# A minibinder for a Pseudomonas KfrB domain

A glutamine on one strand of the target, a KfrB domain-containing protein from Pseudomonas, takes hydrogen bonds from both helices of the starting minibinder. Beside it lie a hydrophobic patch and several charged side chains.

Target: MKGYLPSVLMKPERSLKICVLNGSRQIEMVIDGQWVCLEVKPEAGLPRGIYQLADAKDPTQTRESAAYSSAIVHVNDRHVWQFSDDGIVKHARSLFKGEPKVGQPYDVSYEGGRGIAVDVPQQERAKHRVHTPESGLSLGR

Starting binder: QSAAEIRRYIRLTKNHIRQLREEVREAREAVRRDPSGENRALLALKQEMHASTVRALPYLRRELAAQ

Co-folded model of the target and the binder:
Amino acid sequence: MKGYLPSVLMKPERSLKICVLNGSRQIEMVIDGQWVCLEVKPEAGLPRGIYQLADAKDPTQTRESAAYSSAIVHVNDRHVWQFSDDGIVKHARSLFKGEPKVGQPYDVSYEGGRGIAVDVPQQERAKHRVHTPESGLSLGR
Amino acid sequence: QSAAEIRRYIRLTKNHIRQLREEVREAREAVRRDPSGENRALLALKQEMHASTVRALPYLRRELAAQ
């Protein structure tokens, strides 16, 4: 990672940011124009870094087919965020039948901008299924 | 959110602030020994995490008072 600096860029009210360092991840939200730590959780194998979830791409906006296979970054009542080659993507929580776990890889596919329901983690599918492409993560050390 | 849960989060947050204060101190020492871009970035990350955690206390106290 060349010249990595933590992102302190302010985002709109209620935007989320995940800070991962030293075995912990902090879930932060913009409240009254300031970043506020709401929770501290185990890192769950996520790489060290700052993940601005407000910058996540929405695969339904392109109307193209897409496939994602990396680890989950964050989950809440409305969305599931996942690493991808180009940063972070945001899926509707309703696309997932179960309870997706941070740090676990999932195969998520879109056909013409419409997501395919996701039931199980990639590991369970891989035992009896065609291999899906893996996407990389490159936020640095 | 029950009042007991909020009081527990306040206790955990105070403990986390103490831990982050120590980690900031250690990161400052690391920058003194080796002022590389990486060490400066790690110091800045810990300072941000400390500040955002300190800001959680008034928010949690308001939530507790609303119970």

All structures here are computed, and each change in binding is a model's judgment of the interface, never a measurement. Every design adds mutations to the parent, the best binder up to that point.

## The hydrophobic patch and its neighbors

L45->Y with S52->A is predicted to diminish binding sharply. In the parent, helix 2 sets L45 against target C19, L21 and I50, while S52 hydrogen-bonds to target Q26 and E28. The variant cannot be placed reliably, and either the bulky ring or the missing hydroxyl could be responsible.

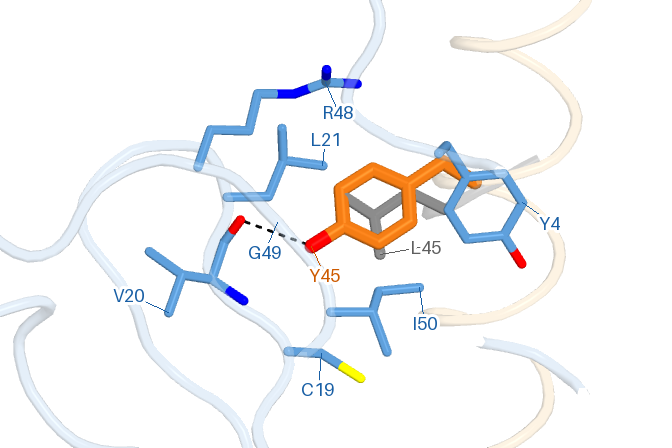
L45->Y near target C19, L21 and I50, with the old side chain gray, the new one orange and target residues blue. Each close-up shows one of several predicted models, with close polar atoms joined by dashes; the text counts only contacts that most of the models share.

Q19->E with L45->M is predicted to boost binding, and this design becomes the parent. Binder position 19 makes no lasting contact before or after. M45 keeps the leucine's partners and adds target M1, V20 and G49. Its flexible chain may fit the patch better, though neither mutation is tested alone.

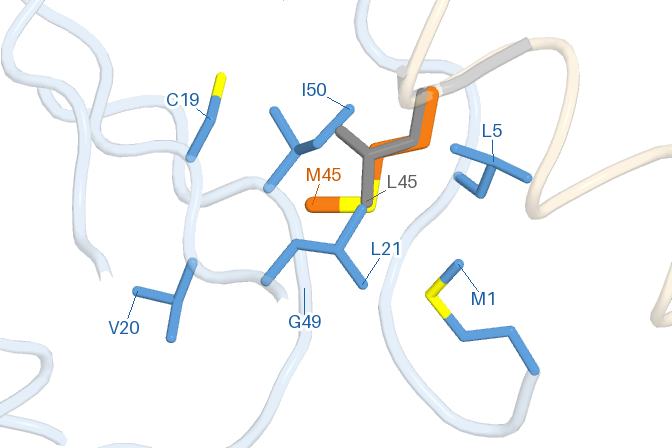
L45->M among target C19, V20, L21, G49 and I50.

Pairing E48->D with Y59->H brings a large predicted loss of binding. The parent's E48 forms a salt bridge with target K17, and its Y59 rests against target I31. A shorter acid might miss the lysine, and histidine offers less hydrophobic surface, but the model finds no dependable arrangement to confirm either idea.

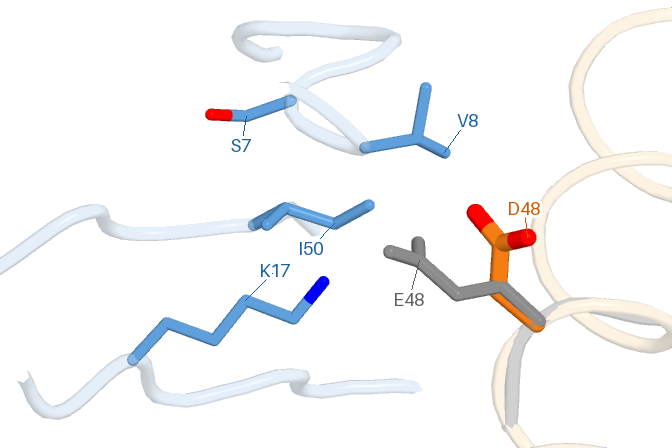
E48->D near target S7, V8 and K17, with the variant laid onto the parent's pose.

K46->R boosts predicted binding and is carried forward. Lysine and arginine both lie against target L21 from helix 2, so the contacts do not explain the gain.

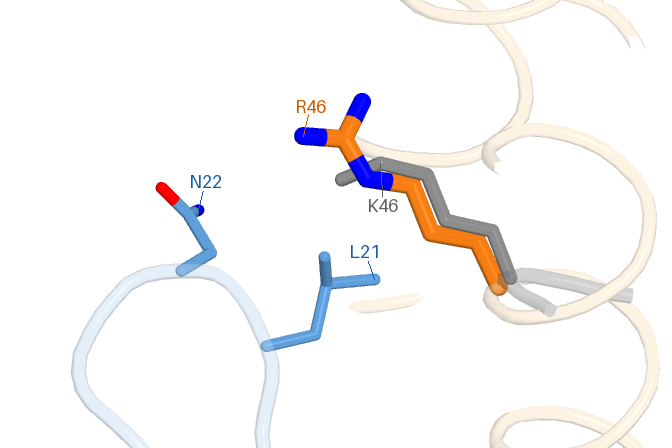
K46->R beside target L21 and N22.

## The polar network around target Q26 and E28

S52->F is predicted to diminish binding greatly. Besides its side-chain hydrogen bonds, the binder's serine makes a backbone-to-backbone bond with target C37. Phenylalanine loses these and lies against target K17, I18, C19, Q26, E28 and I50, with the binder docked differently. The ring probably cannot fit where the helix runs so close to the strand.

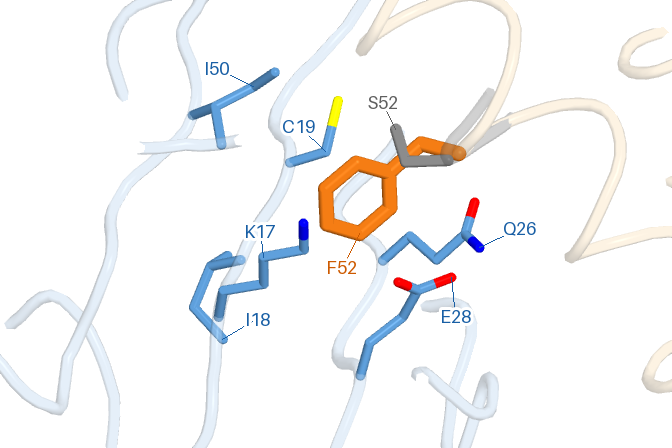
S52->F among target K17, C19, Q26 and E28, with the old binder laid onto the new pose.

With L20->V and S52->R, predicted binding falls steeply. The parent's L20, on helix 1, only grazes target Q26, whereas S52 is tucked against target E28, W35 and V36. No convincing complex emerges. Arginine could in principle pair with E28, but crowding is a plausible problem again, and the valine may contribute.

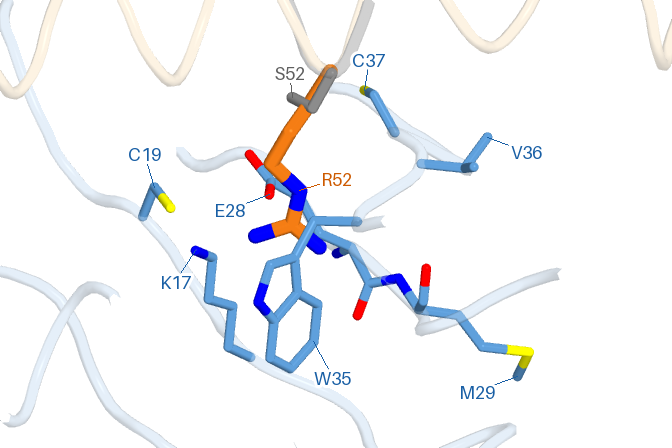
S52->R near target E28, W35, V36 and C37, with the variant laid onto the parent's pose.

H16->W plus T53->I is expected to diminish binding heavily. Both original residues hydrogen-bond to target Q26, one from each helix, and neither replacement does. W16 still touches target V40 and I53 meets target C37, but the binder shifts and A41 leaves target Y4. Hydrophobic contact seems a poor trade for the glutamine's polar partners.

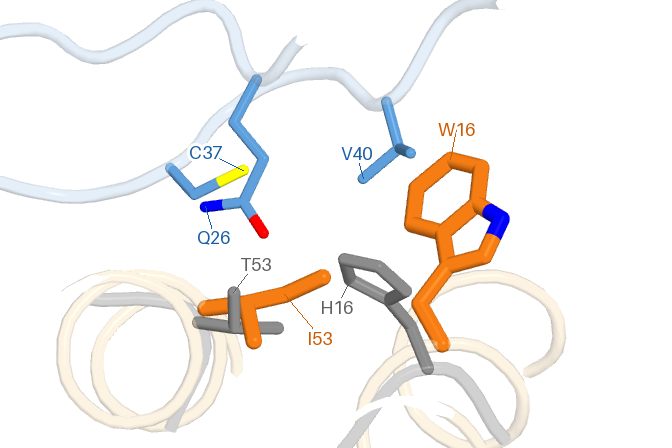
H16->W and T53->I with target Q26, C37 and V40.

E48->K alone causes a large drop in predicted binding. The binder's glutamate sits near target E28 as well as K17, so reversing its charge could relieve one repulsion while creating another. The variant has no trustworthy placement, which suggests the salt bridge to K17 matters more.

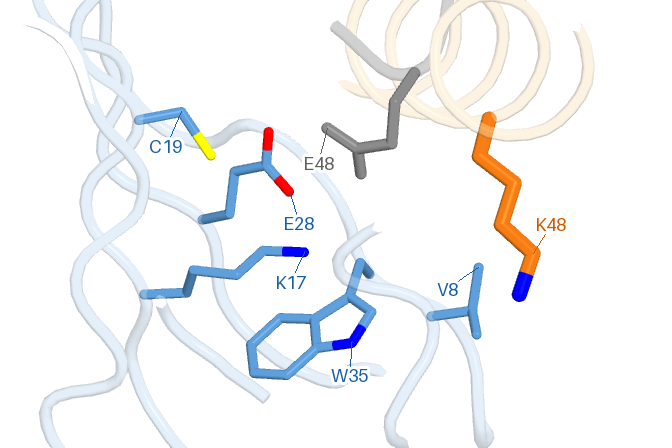
E48->K near target K17 and E28.

Together, H16->R and A56->G are predicted to diminish binding substantially. R16 preserves the histidine's hydrogen bond to target Q26 and contact with V40. Binder position 56 skims target V36 and C37 either way, while S52 loses its close fit against target E28. Glycine may loosen helix 2, but this pair cannot establish that.

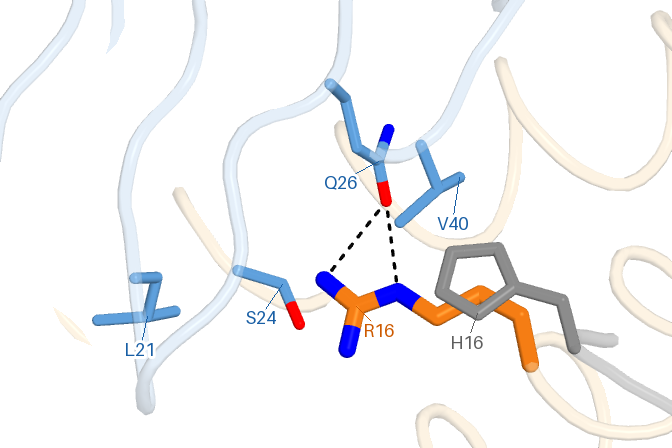
H16->R beside target S24, Q26 and V40.

## Around target L21, N22 and R48

Predicted binding drops far below the parent's with L12->E and E23->Q, both on helix 1. Position 12 has no stable target contact in either form. E23 hydrogen-bonds to target N22, which Q23 hardly reaches. A neutral amide may be the weaker acceptor here, although the new charge at 12 could also disturb the binder.

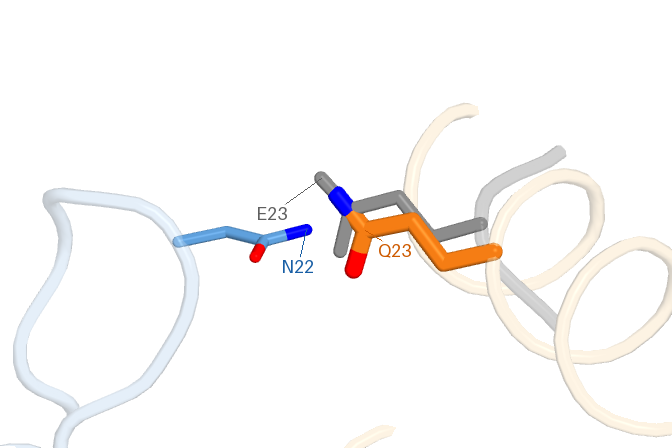
E23->Q beside target N22.

M49->L is predicted to diminish binding severely. The binder's methionine spans target C19, L21 and Q26, and its backbone hydrogen-bonds to Q26. With leucine, the model cannot settle on a complex. Both are hydrophobic, so the shorter, branched shape is the likely difficulty.

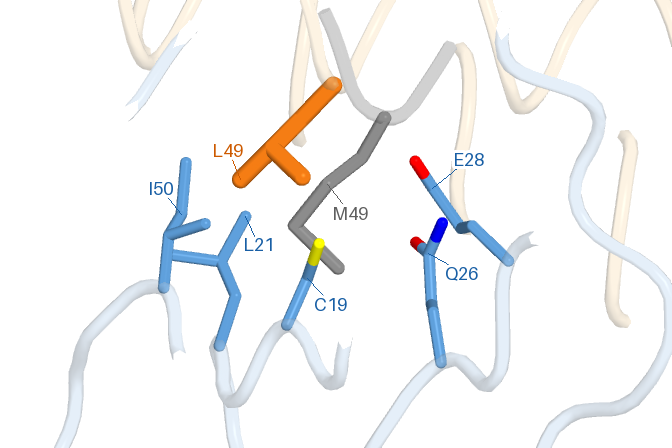
M49->L near target C19, L21 and Q26.

R46->A gives a large predicted boost to binding and joins the parent. Alanine gives up most of the arginine's contact with target L21, while binder E23 settles more closely against target N22. Alanine's preference for helices may help, but the contacts do not explain why both arginine and alanine beat the original lysine.

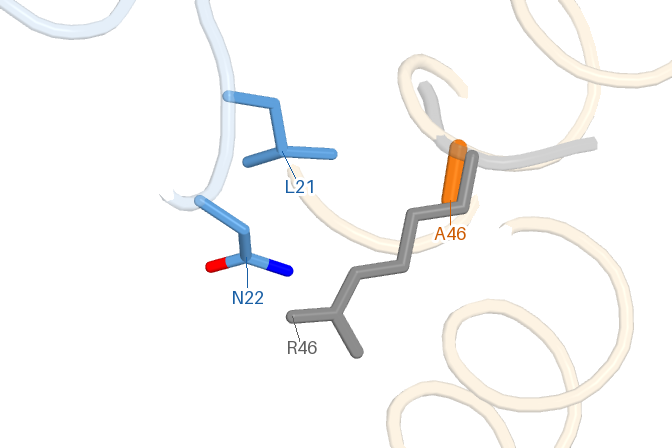
R46->A beside target L21 and N22.

L42->K diminishes predicted binding. The binder's leucine leans on target R48, and lysine keeps that contact but brings a positive charge close to the arginine's own. Repulsion is the natural reading.

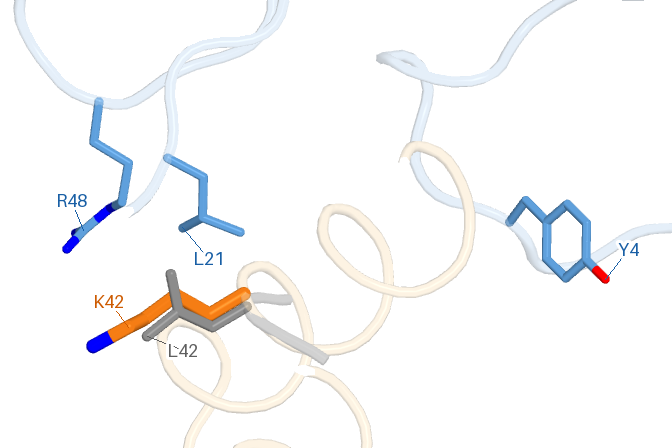
L42->K near target Y4, L21 and R48.

## Helix 1 and the face of helix 2

Y9->K with H16->R is predicted to boost binding, making this the new parent. Binder position 9 has no persistent target contact as either residue, and R16 again keeps the bond to target Q26 and the contact with V40, so the contacts leave the gain unexplained. The earlier loss with R16 now points toward A56->G, though the parents differ.

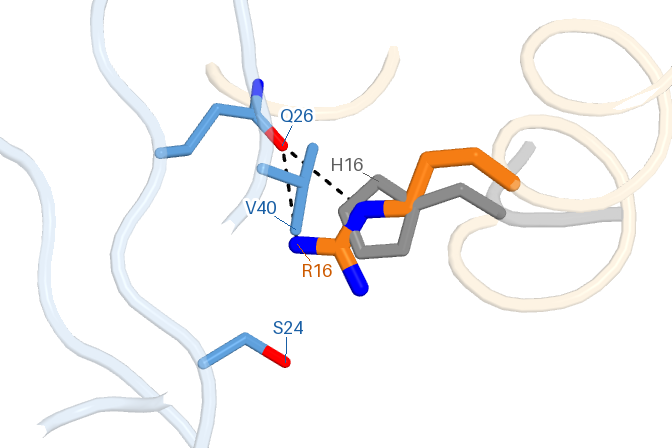
H16->R with target S24, Q26 and V40.

M45->W with E48->W is predicted to diminish binding by a wide margin. W45 retains target L21, G49 and I50 and reaches R48, but loses C19 and V20. Binder W48 lies against target L5, S7 and V8, with no salt bridge to K17. Lost charge pairing and excess bulk may both contribute.

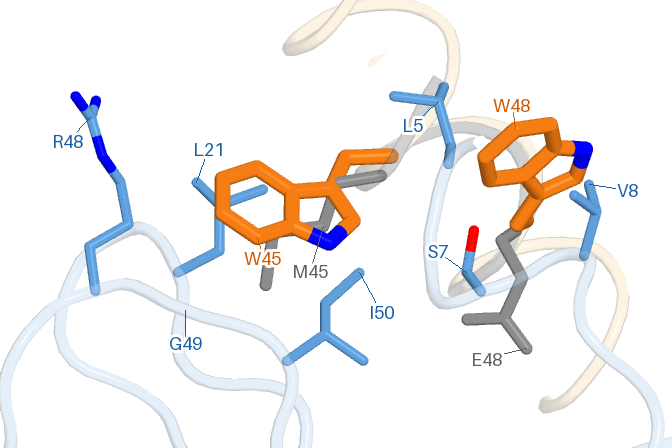
M45->W and E48->W among target L5, S7, V8, L21, R48 and I50.

E38->M with S52->G leaves predicted binding essentially unchanged, and the parent stays. M38 gives up the salt bridge to target R48. G52 loses the hydrogen bonds to target Q26 and E28 but keeps the backbone bond with C37. Unless the mutations offset each other, small size seems to matter more at binder position 52 than the hydroxyl, which also casts suspicion on L45->Y in the first design.

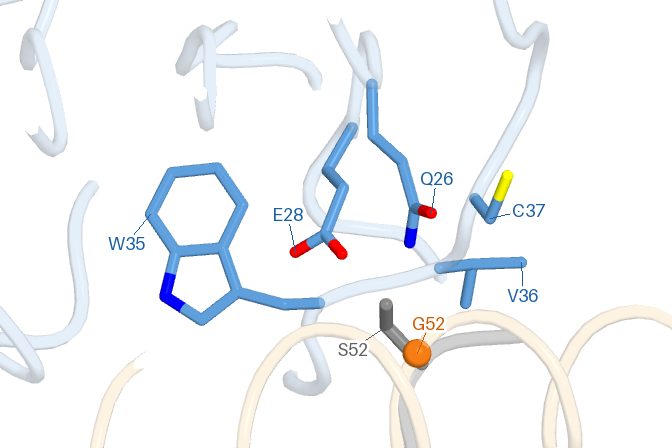
S52->G beside target Q26, E28, W35, V36 and C37.

## What this target wants

The best design carries Y9->K, H16->R, Q19->E, L45->M and K46->A. Its interface is modelled with confidence, and it is predicted to bind far better than the start.

Final binder: QSAAEIRRKIRLTKNRIRELREEVREAREAVRRDPSGENRALLAMAQEMHASTVRALPYLRRELAAQ

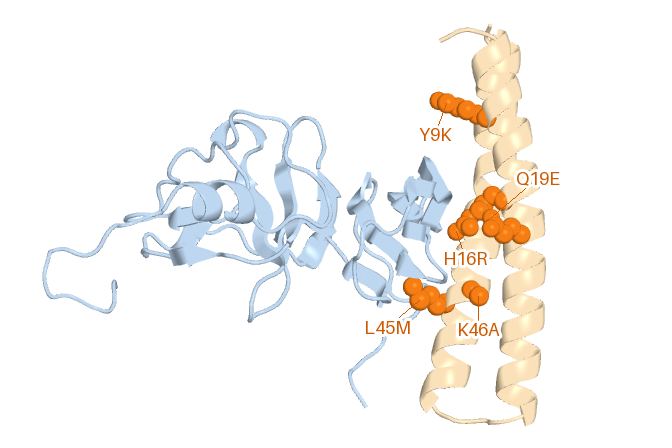
The final complex, with the target pale blue, the binder pale orange and side chains that differ from the start as orange spheres.

The predictions favor flexible hydrophobic side chains over target C19, L21 and I50, with methionine at binder positions 45 and 49. Around target Q26, they favor hydrogen-bonding partners: arginine or histidine at 16 and threonine at 53. Binder position 52 does best small, as serine or glycine, with its backbone bonded to target C37.

At the edges, the favored binder keeps E48 opposite target K17, E23 by target N22, L42 against target R48 and Y59 against target I31, although E23 and Y59 change only in paired mutations. Alanine is the best residue tried at 46, and the salt bridge from binder E38 appears dispensable.

The predictions argue against bulk at binder position 52, leucine at 49 and lysine at 42 or 48. With less certainty, they also discourage aromatic rings at 45, glycine at 56 and hydrophobic replacements for the partners of target Q26.